# Side-chain replacements in a minibinder against a gammaproteobacterial toxin

The target was a toxin from Gammaproteobacteria.

Target sequence: MATKGLVVSPAARDDLAKIYQYGLMEWGEFRSGQYLEKIKSQFWLLVDQINIGVACPDVLPDARKIVVGRHVIFYRQRDDVVQVIRVLHSRQDVHRNLG

Starting binder sequence: EEEEKKMSKKEVQQLFKILEILMDKVIELKKSGGVSKDDVIDIVKSEFSDPNDEDIKKPINDFKKDNGDVNPSFIDRLIKQALRFLWFFLSIVV

Folding the sequences together gives this model.
Amino acid sequence: MATKGLVVSPAARDDLAKIYQYGLMEWGEFRSGQYLEKIKSQFWLLVDQINIGVACPDVLPDARKIVVGRHVIFYRQRDDVVQVIRVLHSRQDVHRNLG
Amino acid sequence: EEEEKKMSKKEVQQLFKILEILMDKVIELKKSGGVSKDDVIDIVKSEFSDPNDEDIKKPINDFKKDNGDVNPSFIDRLIKQALRFLWFFLSIVV
């Protein structure tokens, strides 16, 4: 099922900024840019195919998750758009970060 | 050479502080219409108060032409990363 757009929540925007900051310190400019492009590509794939992630209702109602690199994208459909809720490191405690 | 490939914690903190301000500005600008690369460049220039010296021109030209360059000065690197992240950010917001 294709959607018509993408909305990145304020918390997920902060997550992306922190991912970029970490990458600049640990990997350098080139790898950090490549990693952001990988995440962006995954976001737009979700716009085309919202159901490819795994349902995770124990975290949030209607939420799905999918792995990209070292992170997990938590997202859901709102109206015609994919809402990215969080982008968390795969080793982070999901319950602490999502409530 | 790690410092030229990586940014120090202080440098990243300065970049992030600037990016938080600039993200709000580009969101506001996008609501009023389309956003061009020149608009992003203008926004970045407005926040770097060390104006229009030669250290700023190179990363702006690289951004416009998508022509990578290695080992720029620290100011060049901050501007380049701000431009890269803001353009990326615009591609994922409505």
């Amino acid at each position: 099922m294709a959607t018509k757009g993408l909305v990145v929540s304020p918390a997920a925007r902060d997550d992306l900024a922190k991912i970029y900051q970490y990458g600049l310190m640990e990997w350098g400019e080139f790898r950090s840019g490549q990693y952001l492009e990988k995440i962006k590509s995954q976001f737009w794939l979700l716009v085309d195919q919202i159901n490819i992630g795994v349902a995770c209702p124990d975290v949030l109602p209607d939420a799905r998750k999918i792995v990209v690199g070292r992170h997990v994208i938590f997202y859901r459909q709102r109206d015609d758009v994919v809402q990215v809720i969080r982008v968390l490191h795969s080793r982070q405690d999901v319950h602490r970060n999502l409530g | 050479e790690e410092e030229e490939k990586k940014m120090s914690k202080k440098e990243v903190q300065q970049l992030f502080k600037i990016l938080e301000i600039l993200m709000d500005k580009v969101i506001e600008l996008k609501k009023s219409g389309g956003v061009s690369k020149d608009d992003v460049i203008d926004i970045v220039k407005s926040e770097f108060s060390d104006p229009n010296d030669e250290d700023i021109k190179k990363p702006i030209n690289d951004f416009k032409k998508d022509n990578g360059d290695v080992n720029p000065s620290f100011i060049d690197r901050l501007i380049k990363q701000a431009l890269r992240f803001l353009w990326f950010f615009l591609s994922i917001v409505v």

All structures and binding outcomes described here were predicted computationally, not measured.

## Design 1

After K5Q, F16Y and F88A, the binder was predicted to bind more loosely than the starting design, which remained the incumbent. Originally, binder K5 made a backbone hydrogen bond with target E29, F16 rested on target A17 and Q21, and F88 covered target L36 and K40. The variant could not be placed reliably. Losing the F88 ring may have removed useful nonpolar contact, but that replacement was not isolated.

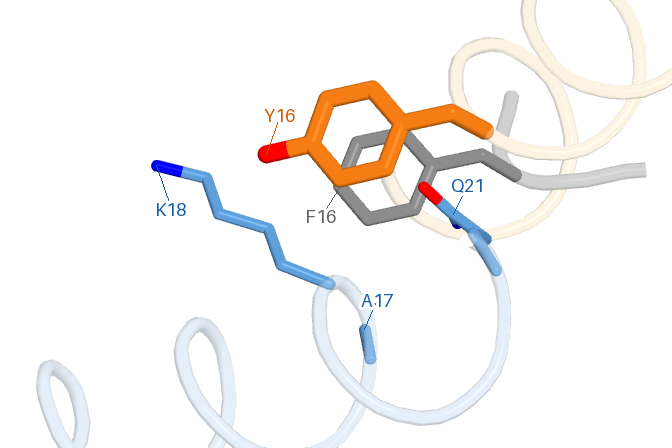
F16Y beside target A17, K18 and Q21, with the old side chain gray, the new one orange and target residues blue. Only one of the repeated predictions is pictured each time, with dashes for its possible hydrogen bonds; only those that persist from model to model count as bonds in the text.

## Design 2

R77A and Q81H were predicted to leave the binder holding the target less tightly than the incumbent did, and were dropped. Binder R77 had only grazed target E29, whereas Q81 had hydrogen-bonded to target Y20 and E29 and lain against L24. This made Q81H the more plausible cause, although no dependable complex emerged to support that inference.

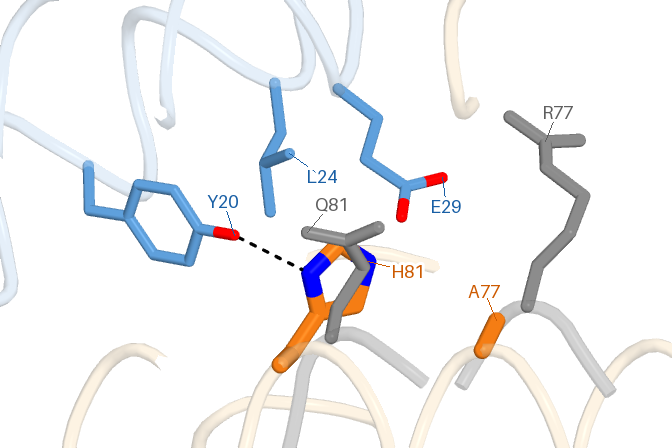
Q81H and R77A near target Y20, L24 and E29.

## Design 3

V12A, S91Q and I92V greatly enhanced modelled binding, and this design became the incumbent. Binder A12 kept valine's contacts with target Q21 and M25 and added a backbone hydrogen bond to Q21. Binder Q91 stayed against target K40 but exchanged serine's hydrogen bond to it for a backbone hydrogen bond with target W44. Binder V92 retained target K40 and F43 while giving up L6 and V8, and binder F85 lost target L36. The smaller side chains at 12 and 92 may have let the helices seat better, but the gain could not be assigned to any one replacement.

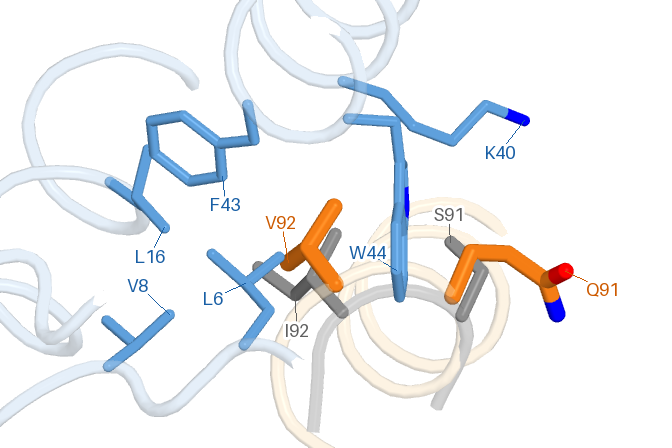
I92V and S91Q with target L6, V8, L16, K40, F43 and W44.

## Design 4

With Q81H and F89Y, the binder was predicted to bind more weakly than the incumbent, which was retained. Binder H81 kept the packing and the hydrogen bond to target Y20 but lost the bond to target E29. Binder Y89 met target R13 as phenylalanine had. A new salt bridge from binder D24 to target R13 and renewed contact between binder F85 and target L36 did not compensate. The rigid imidazole may have fitted less well than glutamine, or the added hydroxyl may have carried a cost.

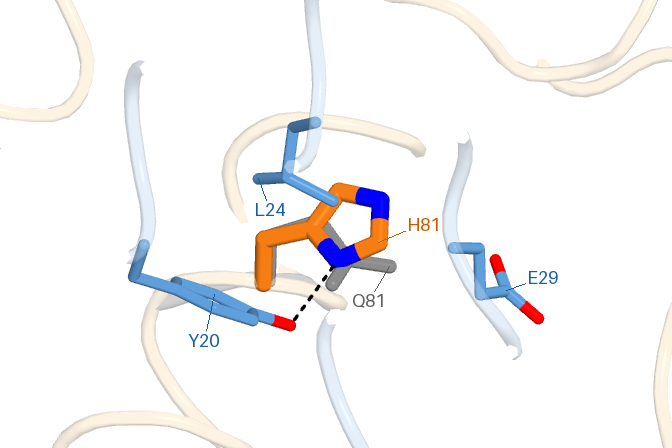
Q81H against target Y20, L24 and E29.

## Design 5

After E2D, S8I and R84L, the binder was expected to bind far more loosely, and the incumbent stood. Binder E2 had made no stable contact, S8 had brushed target M25, and R84 had just reached target Y20 and E29. These marginal contacts did not explain so large a loss, and the variant's binding position was uncertain.

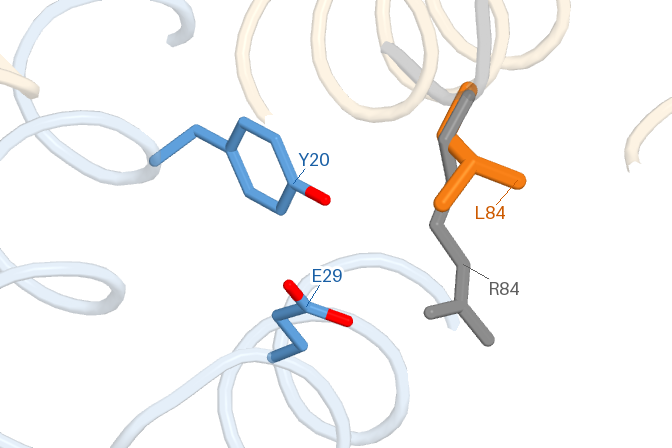
R84L near target Y20 and E29, with the variant laid onto the earlier design's pose.

## Design 6

E4W and F85I were predicted to leave the binder much less tightly bound, and neither was kept. Binder E4 had hydrogen-bonded to the backbone of target E29 and F30, while F85 had covered target L16, A17 and Y20. No reliable complex was obtained. Bulky tryptophan may have disrupted the loop's hydrogen bonds, and isoleucine may have failed to span the surface beneath the ring.

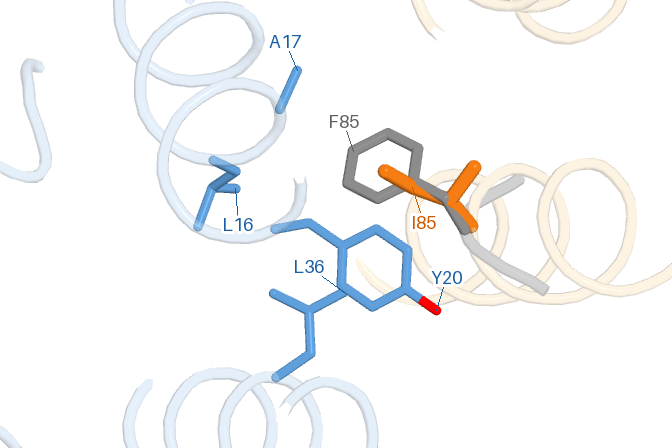
F85I among target L16, A17, Y20 and L36.

## Design 7

E2V, K9H and E20P greatly diminished modelled binding, so the incumbent was unchanged. Binder position 2 remained unengaged, and H9 kept little of lysine's contact with target M25. P20 removed a like-charge pairing with target D14, but proline lacks the backbone NH needed within a helix. Distortion of the binder's first helix could explain both the decline and the separation of binder F16 from target A17.

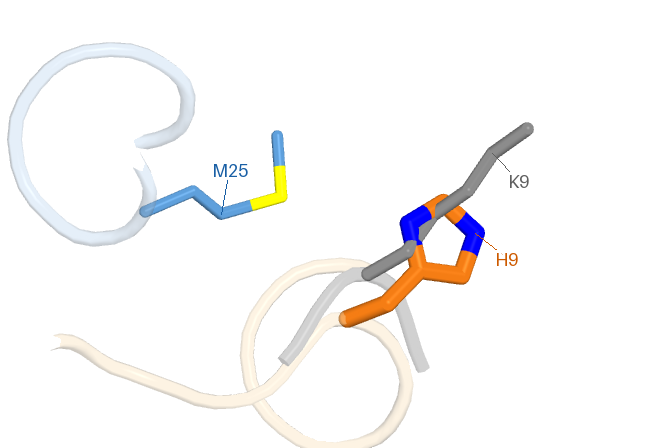
K9H beside target M25.

## Design 8

With K6Y and F88I, the binder was predicted to bind about as strongly as the incumbent and did not displace it. Binder K6 had lain along target M25 and E26, whereas Y6 lay along E26, W27 and G28. Binder I88 kept target L36 and K40 and traded L16 for E37. An aromatic ring therefore seemed dispensable at 88, although opposing effects of the two replacements could have cancelled.

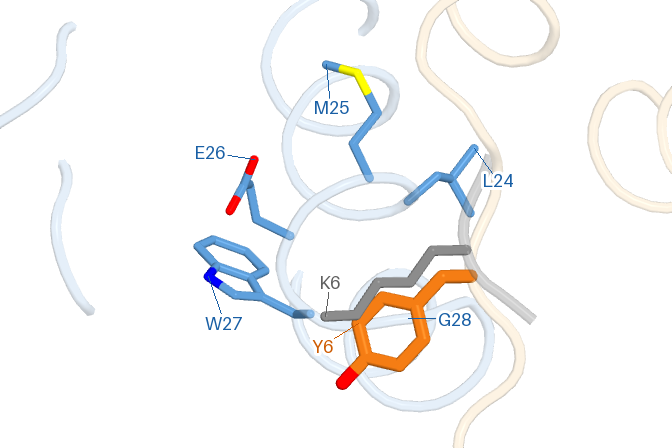
K6Y alongside target L24, M25, E26, W27 and G28.

## Design 9

After Q13A, E20D and V93L, the binder was expected to bind more loosely than the incumbent, and all three were discarded. Binder position 13 still only skimmed target Q21, and D20 preserved the negative charge near target D14. Binder L93 touched target R13 lightly and lost valine's faint contact with target V8. These small differences offered no clear explanation.

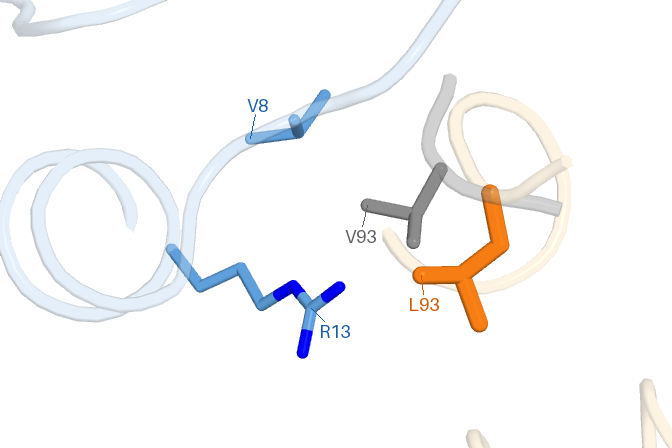
V93L near target V8 and R13.

## Design 10

K37E and Q81M left predicted binding about as tight as before, and the incumbent stayed. Binder position 37 had no lasting target contact in either form. Binder M81 packed against target Y20, L24 and E29 as glutamine had, with a backbone hydrogen bond to Y20 but no bond to E29. Flexible packing may thus have mattered more than the amide, though new contacts, including binder L19 against target Y20, could have compensated.

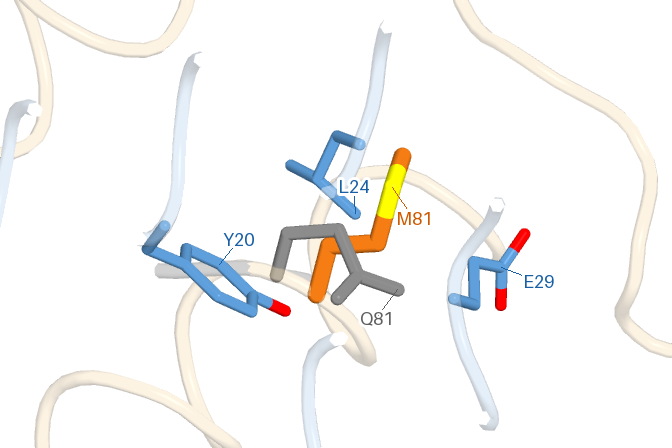
Q81M against target Y20, L24 and E29.

## Design 11

E4N and L15V enhanced modelled binding, and both were carried into a new incumbent. Binder E4 had hydrogen-bonded to the backbone of target E29 and F30. N4 extended this network to target W27 and R31 and packed against G28, F30 and R31. An amide both donates and accepts hydrogen bonds, which plausibly suited exposed backbone better than a carboxylate did. Binder V15 settled against target L24, which leucine had scarcely reached, and binder R77 took over from K80 in a salt bridge to target E29. Either replacement could have supplied the gain.

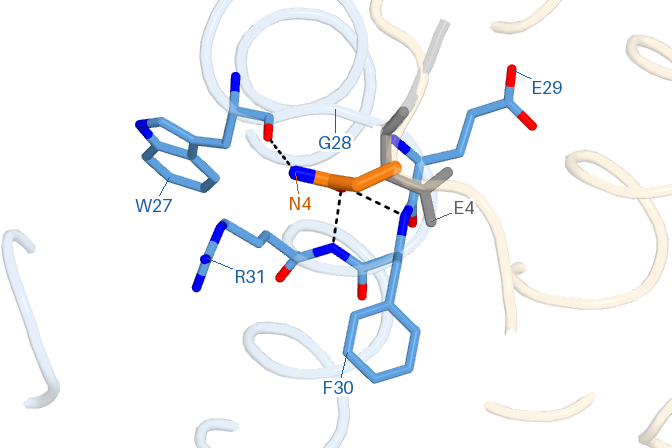
E4N beside target W27, G28, E29, F30 and R31.

## Design 12

With S8T and V93Q, the binder was predicted to bind far more weakly than the new incumbent and was set aside. Binder T8, like serine, hardly met target M25. Binder Q93 gained a hydrogen bond to the backbone of target V8, where valine had only grazed target L6. Elsewhere, binder E2 lost target F30 and binder M23 lost target A17, suggesting that the new bond came with a poorer overall fit.

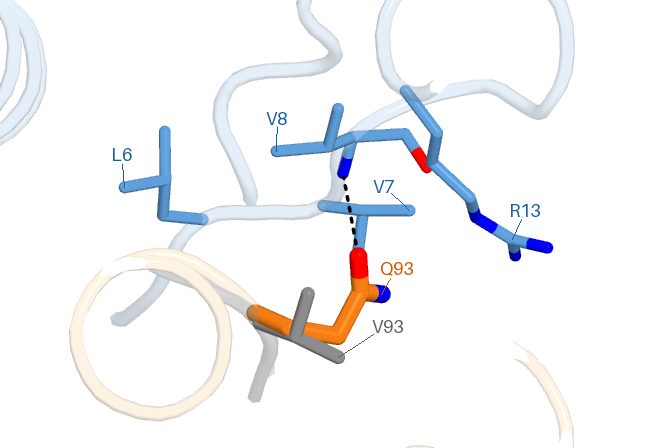
V93Q with target L6, V7, V8 and R13.

## Design 13

After E1M, K17L and V93Q, the binder was expected to bind more loosely, leaving the incumbent in place. Binder positions 1 and 17 had no consistent target contact before or after. Q93 again bonded to the backbone of target V8, and binder M23 again lost target A17. This recurrence cast suspicion on V93Q, although it was never tested alone.

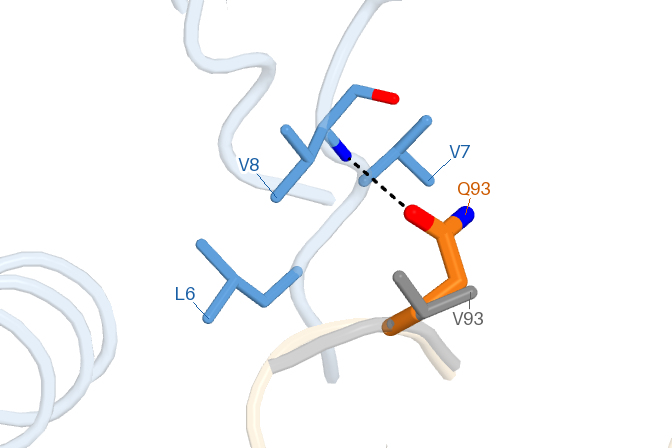
V93Q beside target L6, V7 and V8.

## Design 14

K9D, M23Y and I27T were predicted to leave the binder far less tightly bound, and none was adopted. The short binder D9 lost most of lysine's contact with target M25. Binder Y23 hydrogen-bonded to target R13 but gave up methionine's packing on target A17, while T27 lost isoleucine's contact with R13. Added polarity apparently could not make up for the lost nonpolar packing along the first helix.

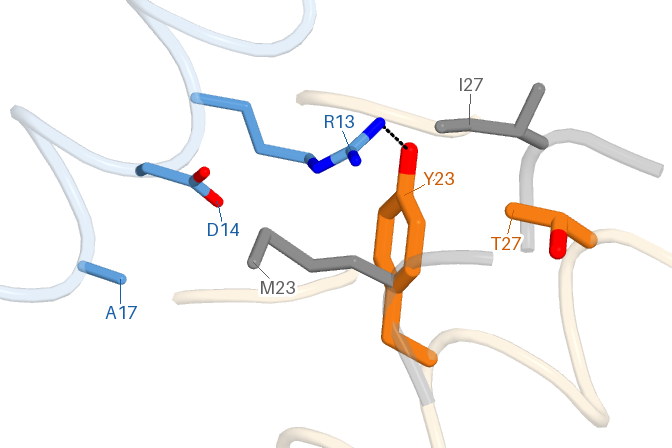
M23Y and I27T near target R13, D14 and A17.

## Design 15

K5R, M7A and F88A sharply diminished modelled binding, so the incumbent remained. Binder K5 and M7 had paired backbone to backbone with target E29 and L24, respectively, and M7 had also rested on L24. Binder F88 had covered target L16, L36 and K40. The variant had no trustworthy placement, but the alanines plausibly removed packing in two separate regions.

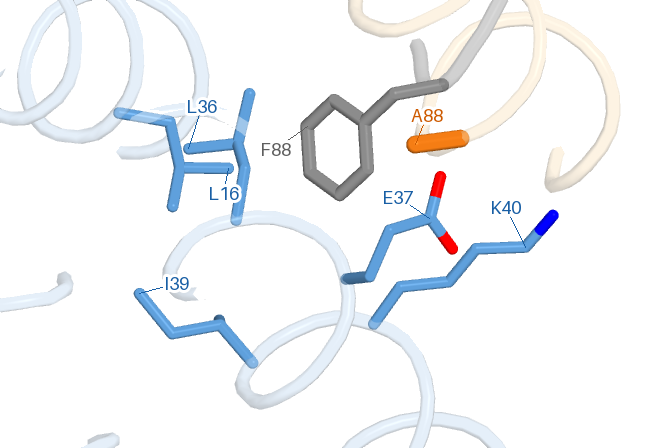
F88A with target L16, L36, E37, I39 and K40.

## Design 16

With E2Y and F16Q, the binder was predicted to bind far more weakly than the incumbent and was not kept. Binder Y2 lost glutamate's contact with target F30 and only brushed E29. Binder F16 had spanned target A17, K18 and Q21, whereas Q16 retained Q21 alone. Loss of the broad aromatic face was a reasonable explanation, though E2Y may have contributed.

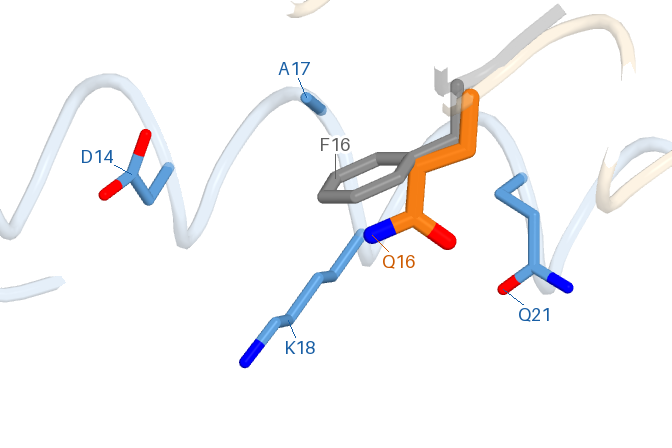
F16Q near target D14, A17, K18 and Q21.

## Final design and target preferences

Design 11 was the best overall. It carried E4N, V12A, L15V, S91Q and I92V, had a confidently modelled interface, and was predicted to bind far better than the start.

Final sequence: EEENKKMSKKEAQQVFKILEILMDKVIELKKSGGVSKDDVIDIVKSEFSDPNDEDIKKPINDFKKDNGDVNPSFIDRLIKQALRFLWFFLQVVV

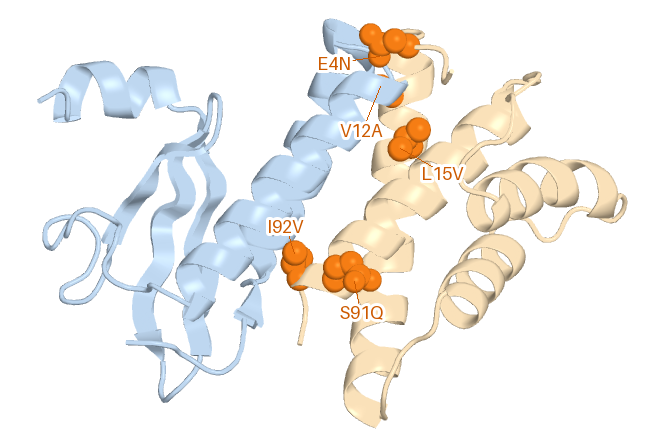
The final complex, with the target pale blue, the binder pale orange and side chains that differ from the start as orange spheres.

The predictions favored a binder whose N-terminal loop hydrogen-bonded to the target backbone, through a short amide at position 4 and the main chain at 5 and 7. On the first helix, they favored compact nonpolar residues at 12 and 15 against target Q21, L24 and M25, and a long side chain at 9. Binder F16, M23 and I27 supplied nonpolar packing around target A17 and R13.

On the fourth helix, the favored arrangement placed phenylalanine at 85 and a sizeable hydrophobic residue at 88 over target L16, Y20, L36 and K40. Binder Q91 and V92 lay around target K40, and a flexible glutamine or methionine at 81 faced target Y20, L24 and E29.

Designs fared worse with alanine at 88, isoleucine at 85, histidine at 81, glutamine at 93, tryptophan at 4, or proline or reduced nonpolar packing in the first helix. Because every design combined replacements, these preferences remained inferences. Overall, the predictions favored added hydrogen bonds when the main nonpolar contacts were preserved.